Editing a minibinder against the RNA polymerase subunit rpabc3

The surface covered by the binder was a patch of beta strands and adjoining loops, bearing aromatic, aliphatic and charged side chains. It belonged to rpabc3, a subunit of DNA-directed RNA polymerases I, II and III from Dictyostelium discoideum.

Target sequence: MTSILFEDTFEVKEIDPDGKKFDRVSRFVCYSENYEMDLQIDIATHIYPLGHERFKMVLASSLNLDGSSDNSGSYDTNKPSLADKYDYVMYGKIFKYQKENSSSKVSVFASFGGLLVLLQGDPRYLPGIELDARIYLLIKKA

Starting minibinder, 65 residues: QLPSELAKNKALDYIIDELHKGNEIDKEKALEIAKKYMGPDESIEPYKEAIDFMIKNIKEVLSQQ

Predicted complex (target, then binder):
Amino acid sequence: MTSILFEDTFEVKEIDPDGKKFDRVSRFVCYSENYEMDLQIDIATHIYPLGHERFKMVLASSLNLDGSSDNSGSYDTNKPSLADKYDYVMYGKIFKYQKENSSSKVSVFASFGGLLVLLQGDPRYLPGIELDARIYLLIKKA
Amino acid sequence: QLPSELAKNKALDYIIDELHKGNEIDKEKALEIAKKYMGPDESIEPYKEAIDFMIKNIKEVLSQQ
């Protein structure tokens, strides 16, 4: 599917390693199984509880199963969509893209309604991940 | 996406754009933008908290350059 930009399974290694900053949000430090990505992800745990467990994460440019563009953020819950396969979906924007000085890895910073996501790894596995791109982040338990 | 996610993301666009310009964030402006996309029965307090959270986190990341 051309709408999926990245997918892997992540394992939670640490929860709130620097202490909890908000009562209803936790920061998860995770590592991926297949593409050696480091992930830091903020999650609204009152909506989606998550512990020391594994989850599948997808980054997608559209929720449409045919790969067509998503128009203006409207949702038709009567149509099949990528979200039907997942437990938790966020929509957001990539606001910083940075090449690491001492490696070939990149750091991708995104915000989903203020929840921060940092994904670090080899850019060969992140085609289509670009500064200012709007993306969906989808999660389900592995 | 859910209506509340749309409203938060519209406010986020404003915040990111202003911070890239080096401007101080007008929280009332960000909140007004979110209000345009809120449902009529939604509480405003979660959006105030979300806007504060957005500004803090994004400023920290951008200022580390």
């Amino acid at each position: 599917m051309t709408s999926i930009l990245f997918e892997d399974t992540f394992e939670v290694k640490e929860i709130d390693p620097d202490g909890k900053k908000f009562d209803r949000v936790s920061r998860f430090v995770c590592y991926s199984e297949n593409y050696e990505m480091d992930l830091q992800i903020d999650i609204a745990t009152h909506i989606y509880p998550l512990g020391h467990e594994r989850f599948k994460m997808v980054l997608a440019s559209s929720l449409n199963l045919d790969g067509s563009s998503d128009n203006s953020g409207s949702y038709d819950t009567n149509k099949p969509s990528l979200a039907d396969k997942y437990d938790y979906v966020m929509y957001g924007k990539i606001f910083k893209y940075q090449k690491e000085n001492s490696s070939s890895k990149v750091s991708v910073f995104a915000s989903f309604g203020g929840l921060l996501v940092l994904l670090q790894g080899d850019p060969r596995y992140l085609p289509g991940i670009e500064l200012d791109a709007r993306i969906y982040l989808l999660i389900k338990k592995a | 996406q859910l209506p509340s996610e749309l409203a938060k993301n519209k406010a986020l666009d404003y915040i990111i754009d202003e911070l890239h310009k080096g401007n101080e964030i007008d929280k009332e402006k960000a909140l007004e933008i979110a209000k345009k996309y809120m449902g009529p029965d939604e509480s405003i307090e979660p959006y105030k908290e979300a806007i504060d959270f957005m500004i803090k986190n994004i400023k920290e990341v951008l200022s580390q350059q």

All structures were computed, and each reported effect rests on a model's assessment of the interface, not on measurement. Each trial was made from, and compared with, the best design so far, called the parent sequence.

1. The edit F53->Y added a hydroxyl to a ring in the binder's third helix. The starting design could not be placed reliably on the target, so the partners of F53 were unknown. Predicted affinity was about the same. The placement stayed uncertain, and the edit was dropped.

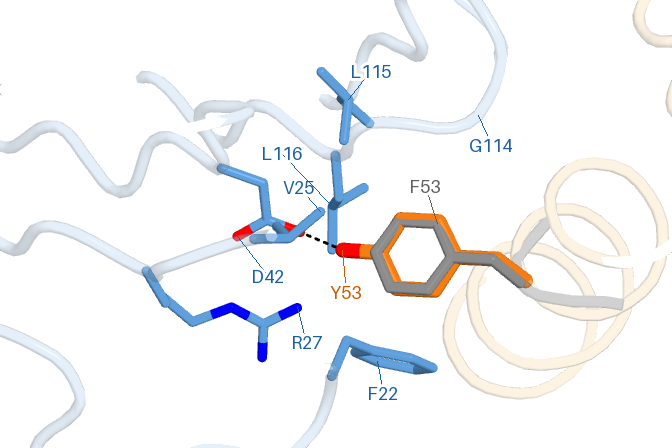
F53->Y near target F22, V25 and L115, with the old side chain gray, the new one orange and target residues blue. These views use one predicted model apiece and draw its polar contacts as dashes; the text counts only contacts that most of the models share.

2. Q1->R at the binder's amino terminus was paired with N57->R in helix 3; neither original residue had assignable contacts. The pair was predicted to be neutral. The added positive charge produced no dependable binding mode, and the parent sequence stood.

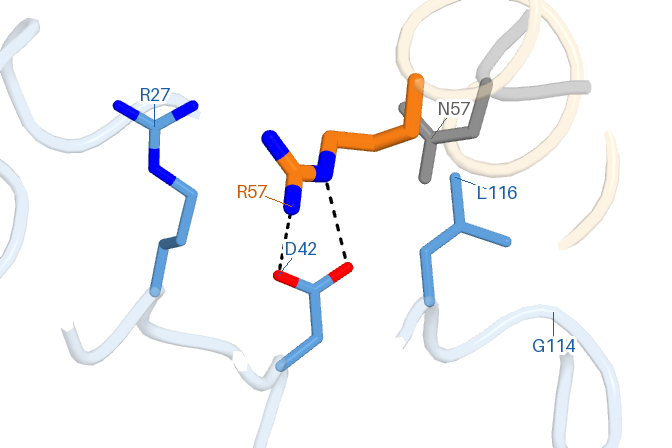
N57->R with target R27, D42, G114 and L116.

3. I58->N put a polar amide in place of a hydrophobic helix 3 residue whose partners were also unknown. Predicted affinity was lower, and isoleucine stayed. With neither complex modelled confidently, contacts could not explain the difference.

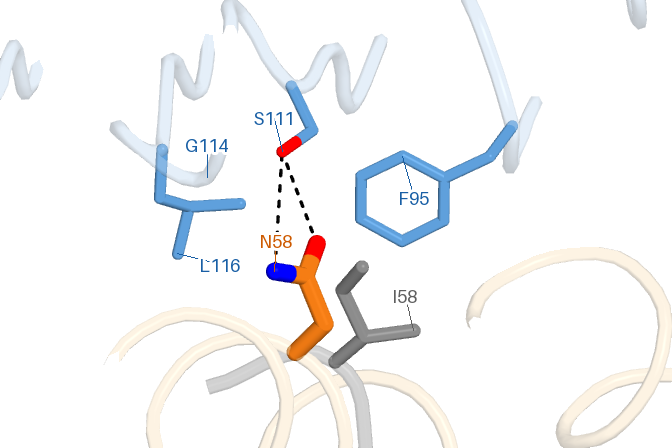
I58->N with target F95, S111, G114 and L116.

4. H20->R replaced a helix 1 histidine that had no reliably defined contacts. Predicted affinity was far higher, and this design became the parent sequence. The binder now took a defined position, with R20 forming a salt bridge to target D132 and a hydrogen bond to the backbone of target F95. Arginine's reach and positive charge probably anchored the helix as the shorter, mostly neutral histidine could not.

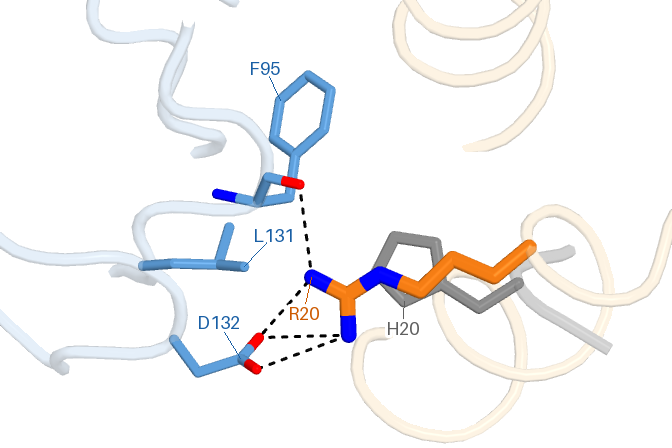
H20->R with target F95, L131 and D132.

5. R20->N exchanged that partner of target D132 and F95 for a short, neutral amide. The edit was predicted to be strongly deleterious and was discarded. N20 made no lasting contact, and the interface shifted: binder N9 gained a hydrogen bond to the backbone of target Y91, but binder I16 and F53 left target K93 and V25. Asparagine presumably lacked both the length and the charge to hold the anchor.

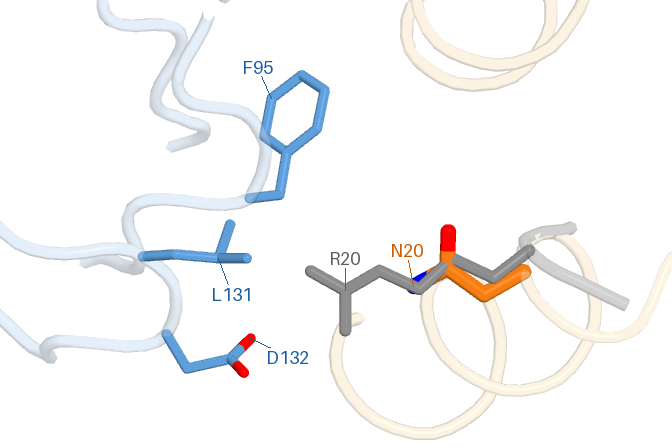
R20->N with target F95, L131 and D132.

6. E5->F and R20->W placed aromatic rings in helix 1, where E5 had grazed target Y91 and R20 had bonded to target D132 and F95. Predicted affinity was much lower, so neither was kept. The binder no longer had a reliable placement. Loss of the arginine was a likely cause, although F5 may have contributed.

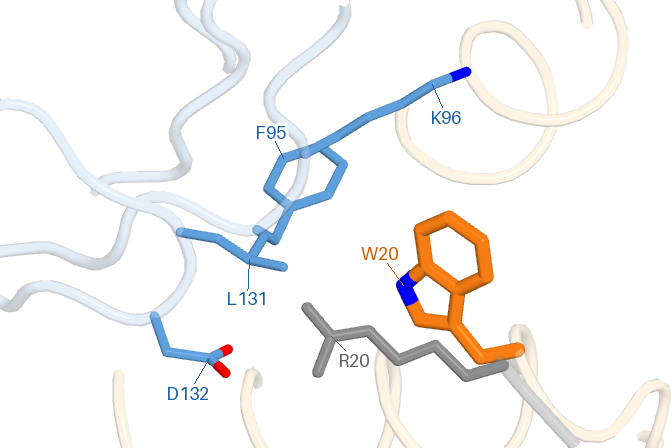
R20->W with target F95, K96, L131 and D132.

7. I58->M and V61->Y altered helix 3, where both old residues lay against target F95 and V61 also touched target K96, F109 and L116. The combination was predicted to be strongly deleterious and was set aside. Both new residues still met target F95, and Y61 gained a hydrogen bond to target Q40. However, binder D13 lost its salt bridge to target K93, and binder F53 and K56 lost contact with target V25 and F22. The reshaped side chains may have pushed the helices out of position.

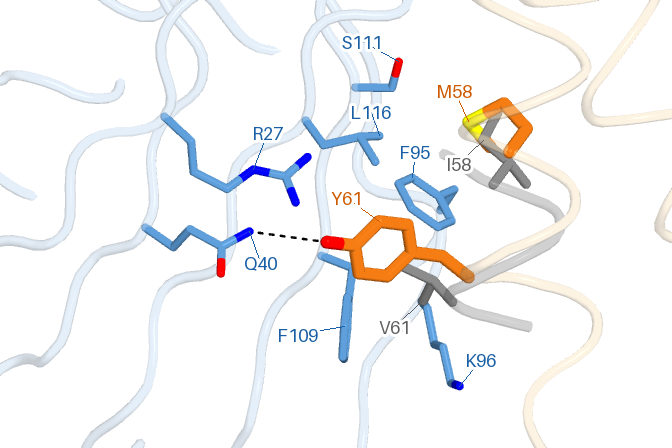
I58->M and V61->Y with target Q40, F95, K96, F109 and L116.

8. N9->Q and L12->E changed helix 1, where N9 had rested on target Y91 and R134, and L12 on target S111. Predicted affinity was higher, and both edits entered the parent sequence. Q9 kept its packing and added a hydrogen bond from its backbone to target R134. E12 formed a salt bridge with that arginine and hydrogen bonds to target S111 and the backbone of target G113. A carboxylate seemed to suit this polar spot better than leucine, though neither edit was tested alone.

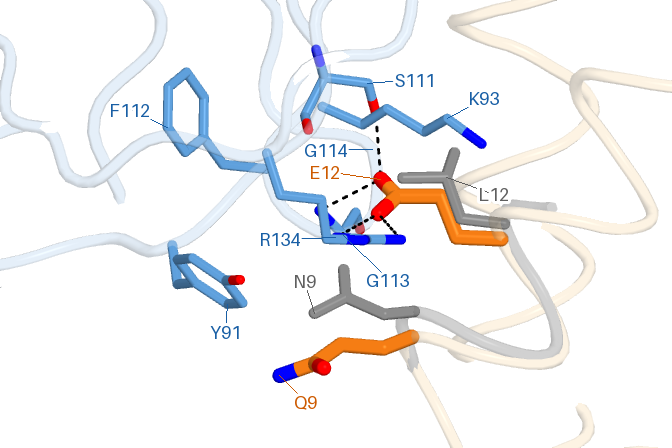
N9->Q and L12->E with target Y91, S111, G113 and R134.

9. K8->I in helix 1 and D41->E in a binder loop replaced residues with no persistent target contact. The pair was predicted to be slightly beneficial and was carried forward. I8 only brushed target G113 and E41 found no partner, so the contacts offered little explanation.

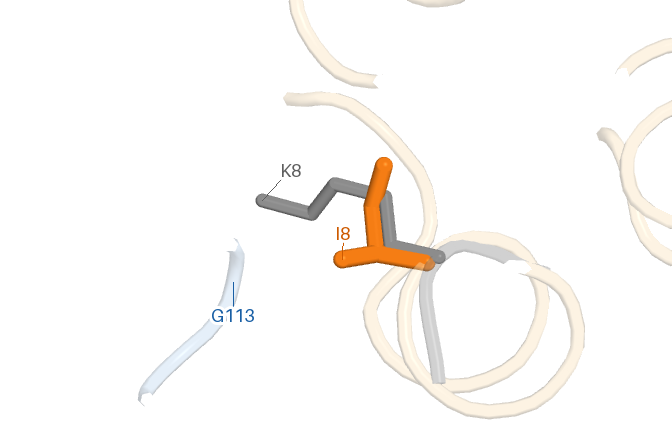
K8->I with target G113.

10. R20->F was combined with N57->M. R20 had bonded to target D132 and F95 while lying near the like-charged target K93; N57 had touched target F22 and L116 and hydrogen-bonded to the backbone of target G114. Predicted affinity was far lower, and the parent sequence was retained. F20 lay against target L131 and M57 against target F22, G114 and L116, but the polar bonds at both positions were gone. Nonpolar packing apparently did not replace them, and losing R20 alone might have accounted for the fall.

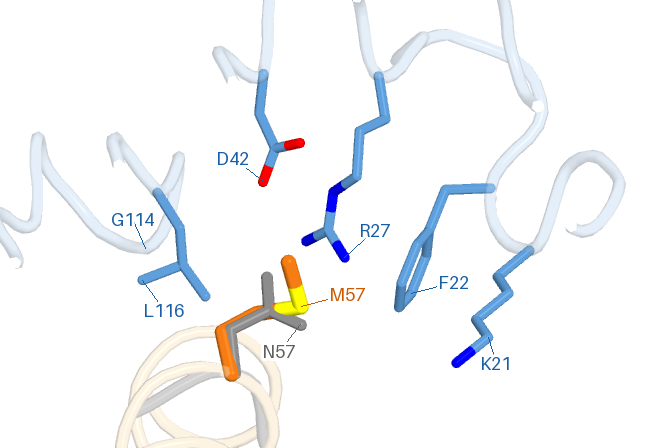
N57->M with target F22, G114 and L116.

11. Q9->Y and E12->Y replaced the two residues that together engaged target Y91, S111, G113 and R134. The change was predicted to be highly deleterious and was rejected. No trustworthy placement remained. Loss of the carboxylate, crowding by two rings, or both could have been responsible.

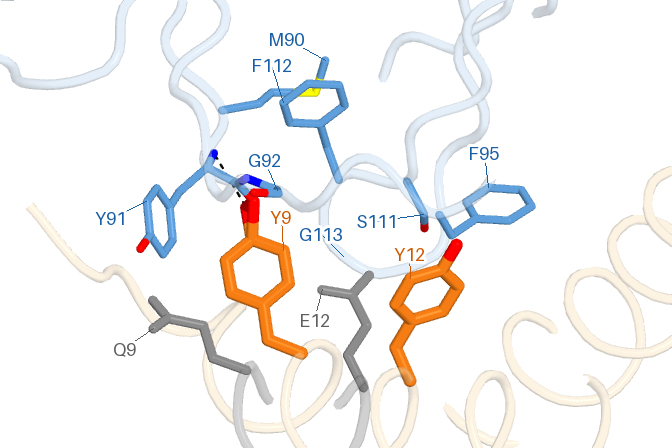
Q9->Y and E12->Y with target Y91, G92, S111 and G113.

12. A11->L enlarged a helix 1 residue that made no regular contact with the target. Predicted affinity was slightly higher, and the edit joined the parent sequence. L11 also stayed clear of the target, while binder L62 lost contact with target K96. The contacts did not explain the gain; better packing within the binder was one possibility.

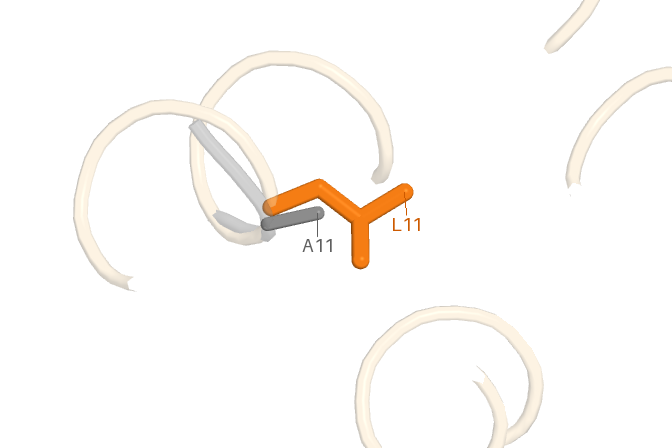
A11->L, with no target residue close enough to be drawn.

13. I16->L and N57->Q were conservative edits. I16 had leaned on target K93 and F95, while N57 had touched target L116 and bonded to the backbone of target G114. Together they were predicted to be neutral and were not adopted. The new residues preserved those contacts, and Q57 added hydrogen bonds to target K21 and D42. Binder I58, however, left target F95 and S111, and binder V61 lost its backbone hydrogen bond to target K96, so gains and losses may have cancelled.

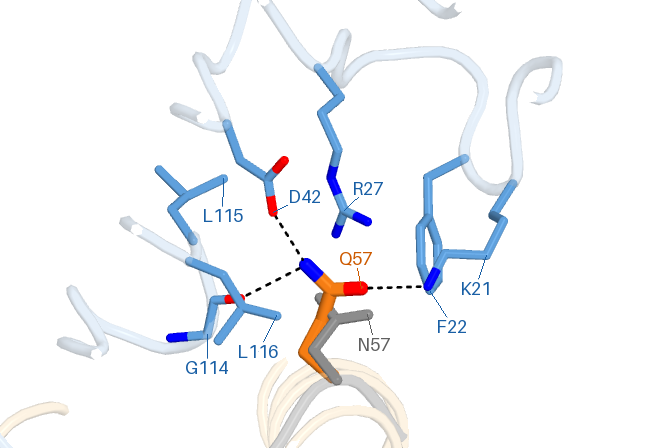
N57->Q with target K21, F22, D42, G114 and L116.

14. Q9->Y and N57->Y replaced two amides, the first in contact with target Y91 and R134, the second with target G114 and L116. Predicted affinity was much lower, and both edits were dropped. Y9 kept the backbone hydrogen bond to target R134 and lay against target G73 and Y91. Y57 met target K21, F22 and L116 but made no bond to target G114, and binder F53 and K56 parted from target V25 and F22. The ring at 57 may have displaced its neighbours, although Y9, also present in trial 11, could not be excluded.

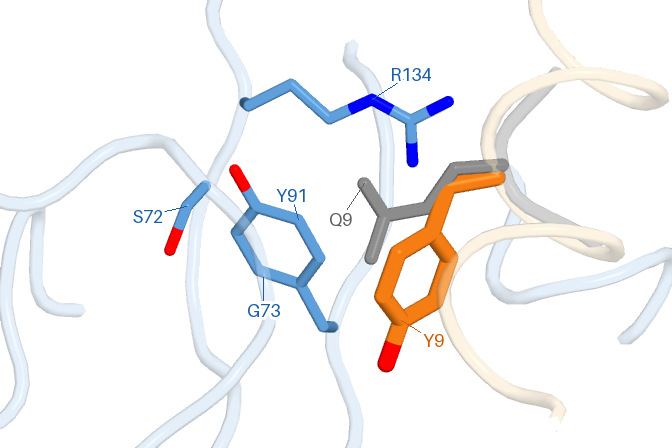
Q9->Y with target S72, G73, Y91 and R134.

The best design came from trial 12 and carried K8->I, N9->Q, A11->L, L12->E, H20->R and D41->E. Its interface was modelled with confidence, and its predicted affinity was far higher than that of the starting design.

Final sequence: QLPSELAIQKLEDYIIDELRKGNEIDKEKALEIAKKYMGPEESIEPYKEAIDFMIKNIKEVLSQQ

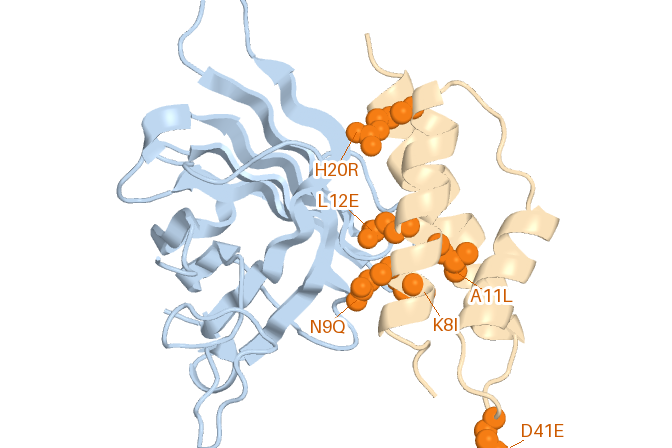
The final complex, with the target pale blue, the binder pale orange and side chains that differ from the start as orange spheres.

On binder helix 1, the predictions favored complementary charge. Arginine at position 20, facing target D132, had the clearest support. E12 and D13 paired with target R134, and D13 also with target K93, flanked by binder Q9 on target Y91 and binder I16 on target K93 and F95.

On helix 3, the favored design set moderately sized aliphatic residues, I58, V61 and L62, against target F95. Binder F53 and M54 covered the region around target G114, whose backbone bonded to the amide at position 57, while binder K56 and E60 met target F22 and K21. Several of these positions were never varied. The predictions argued against replacing R20 and, on the evidence of paired edits only, against tyrosine at positions 9, 12, 57 and 61.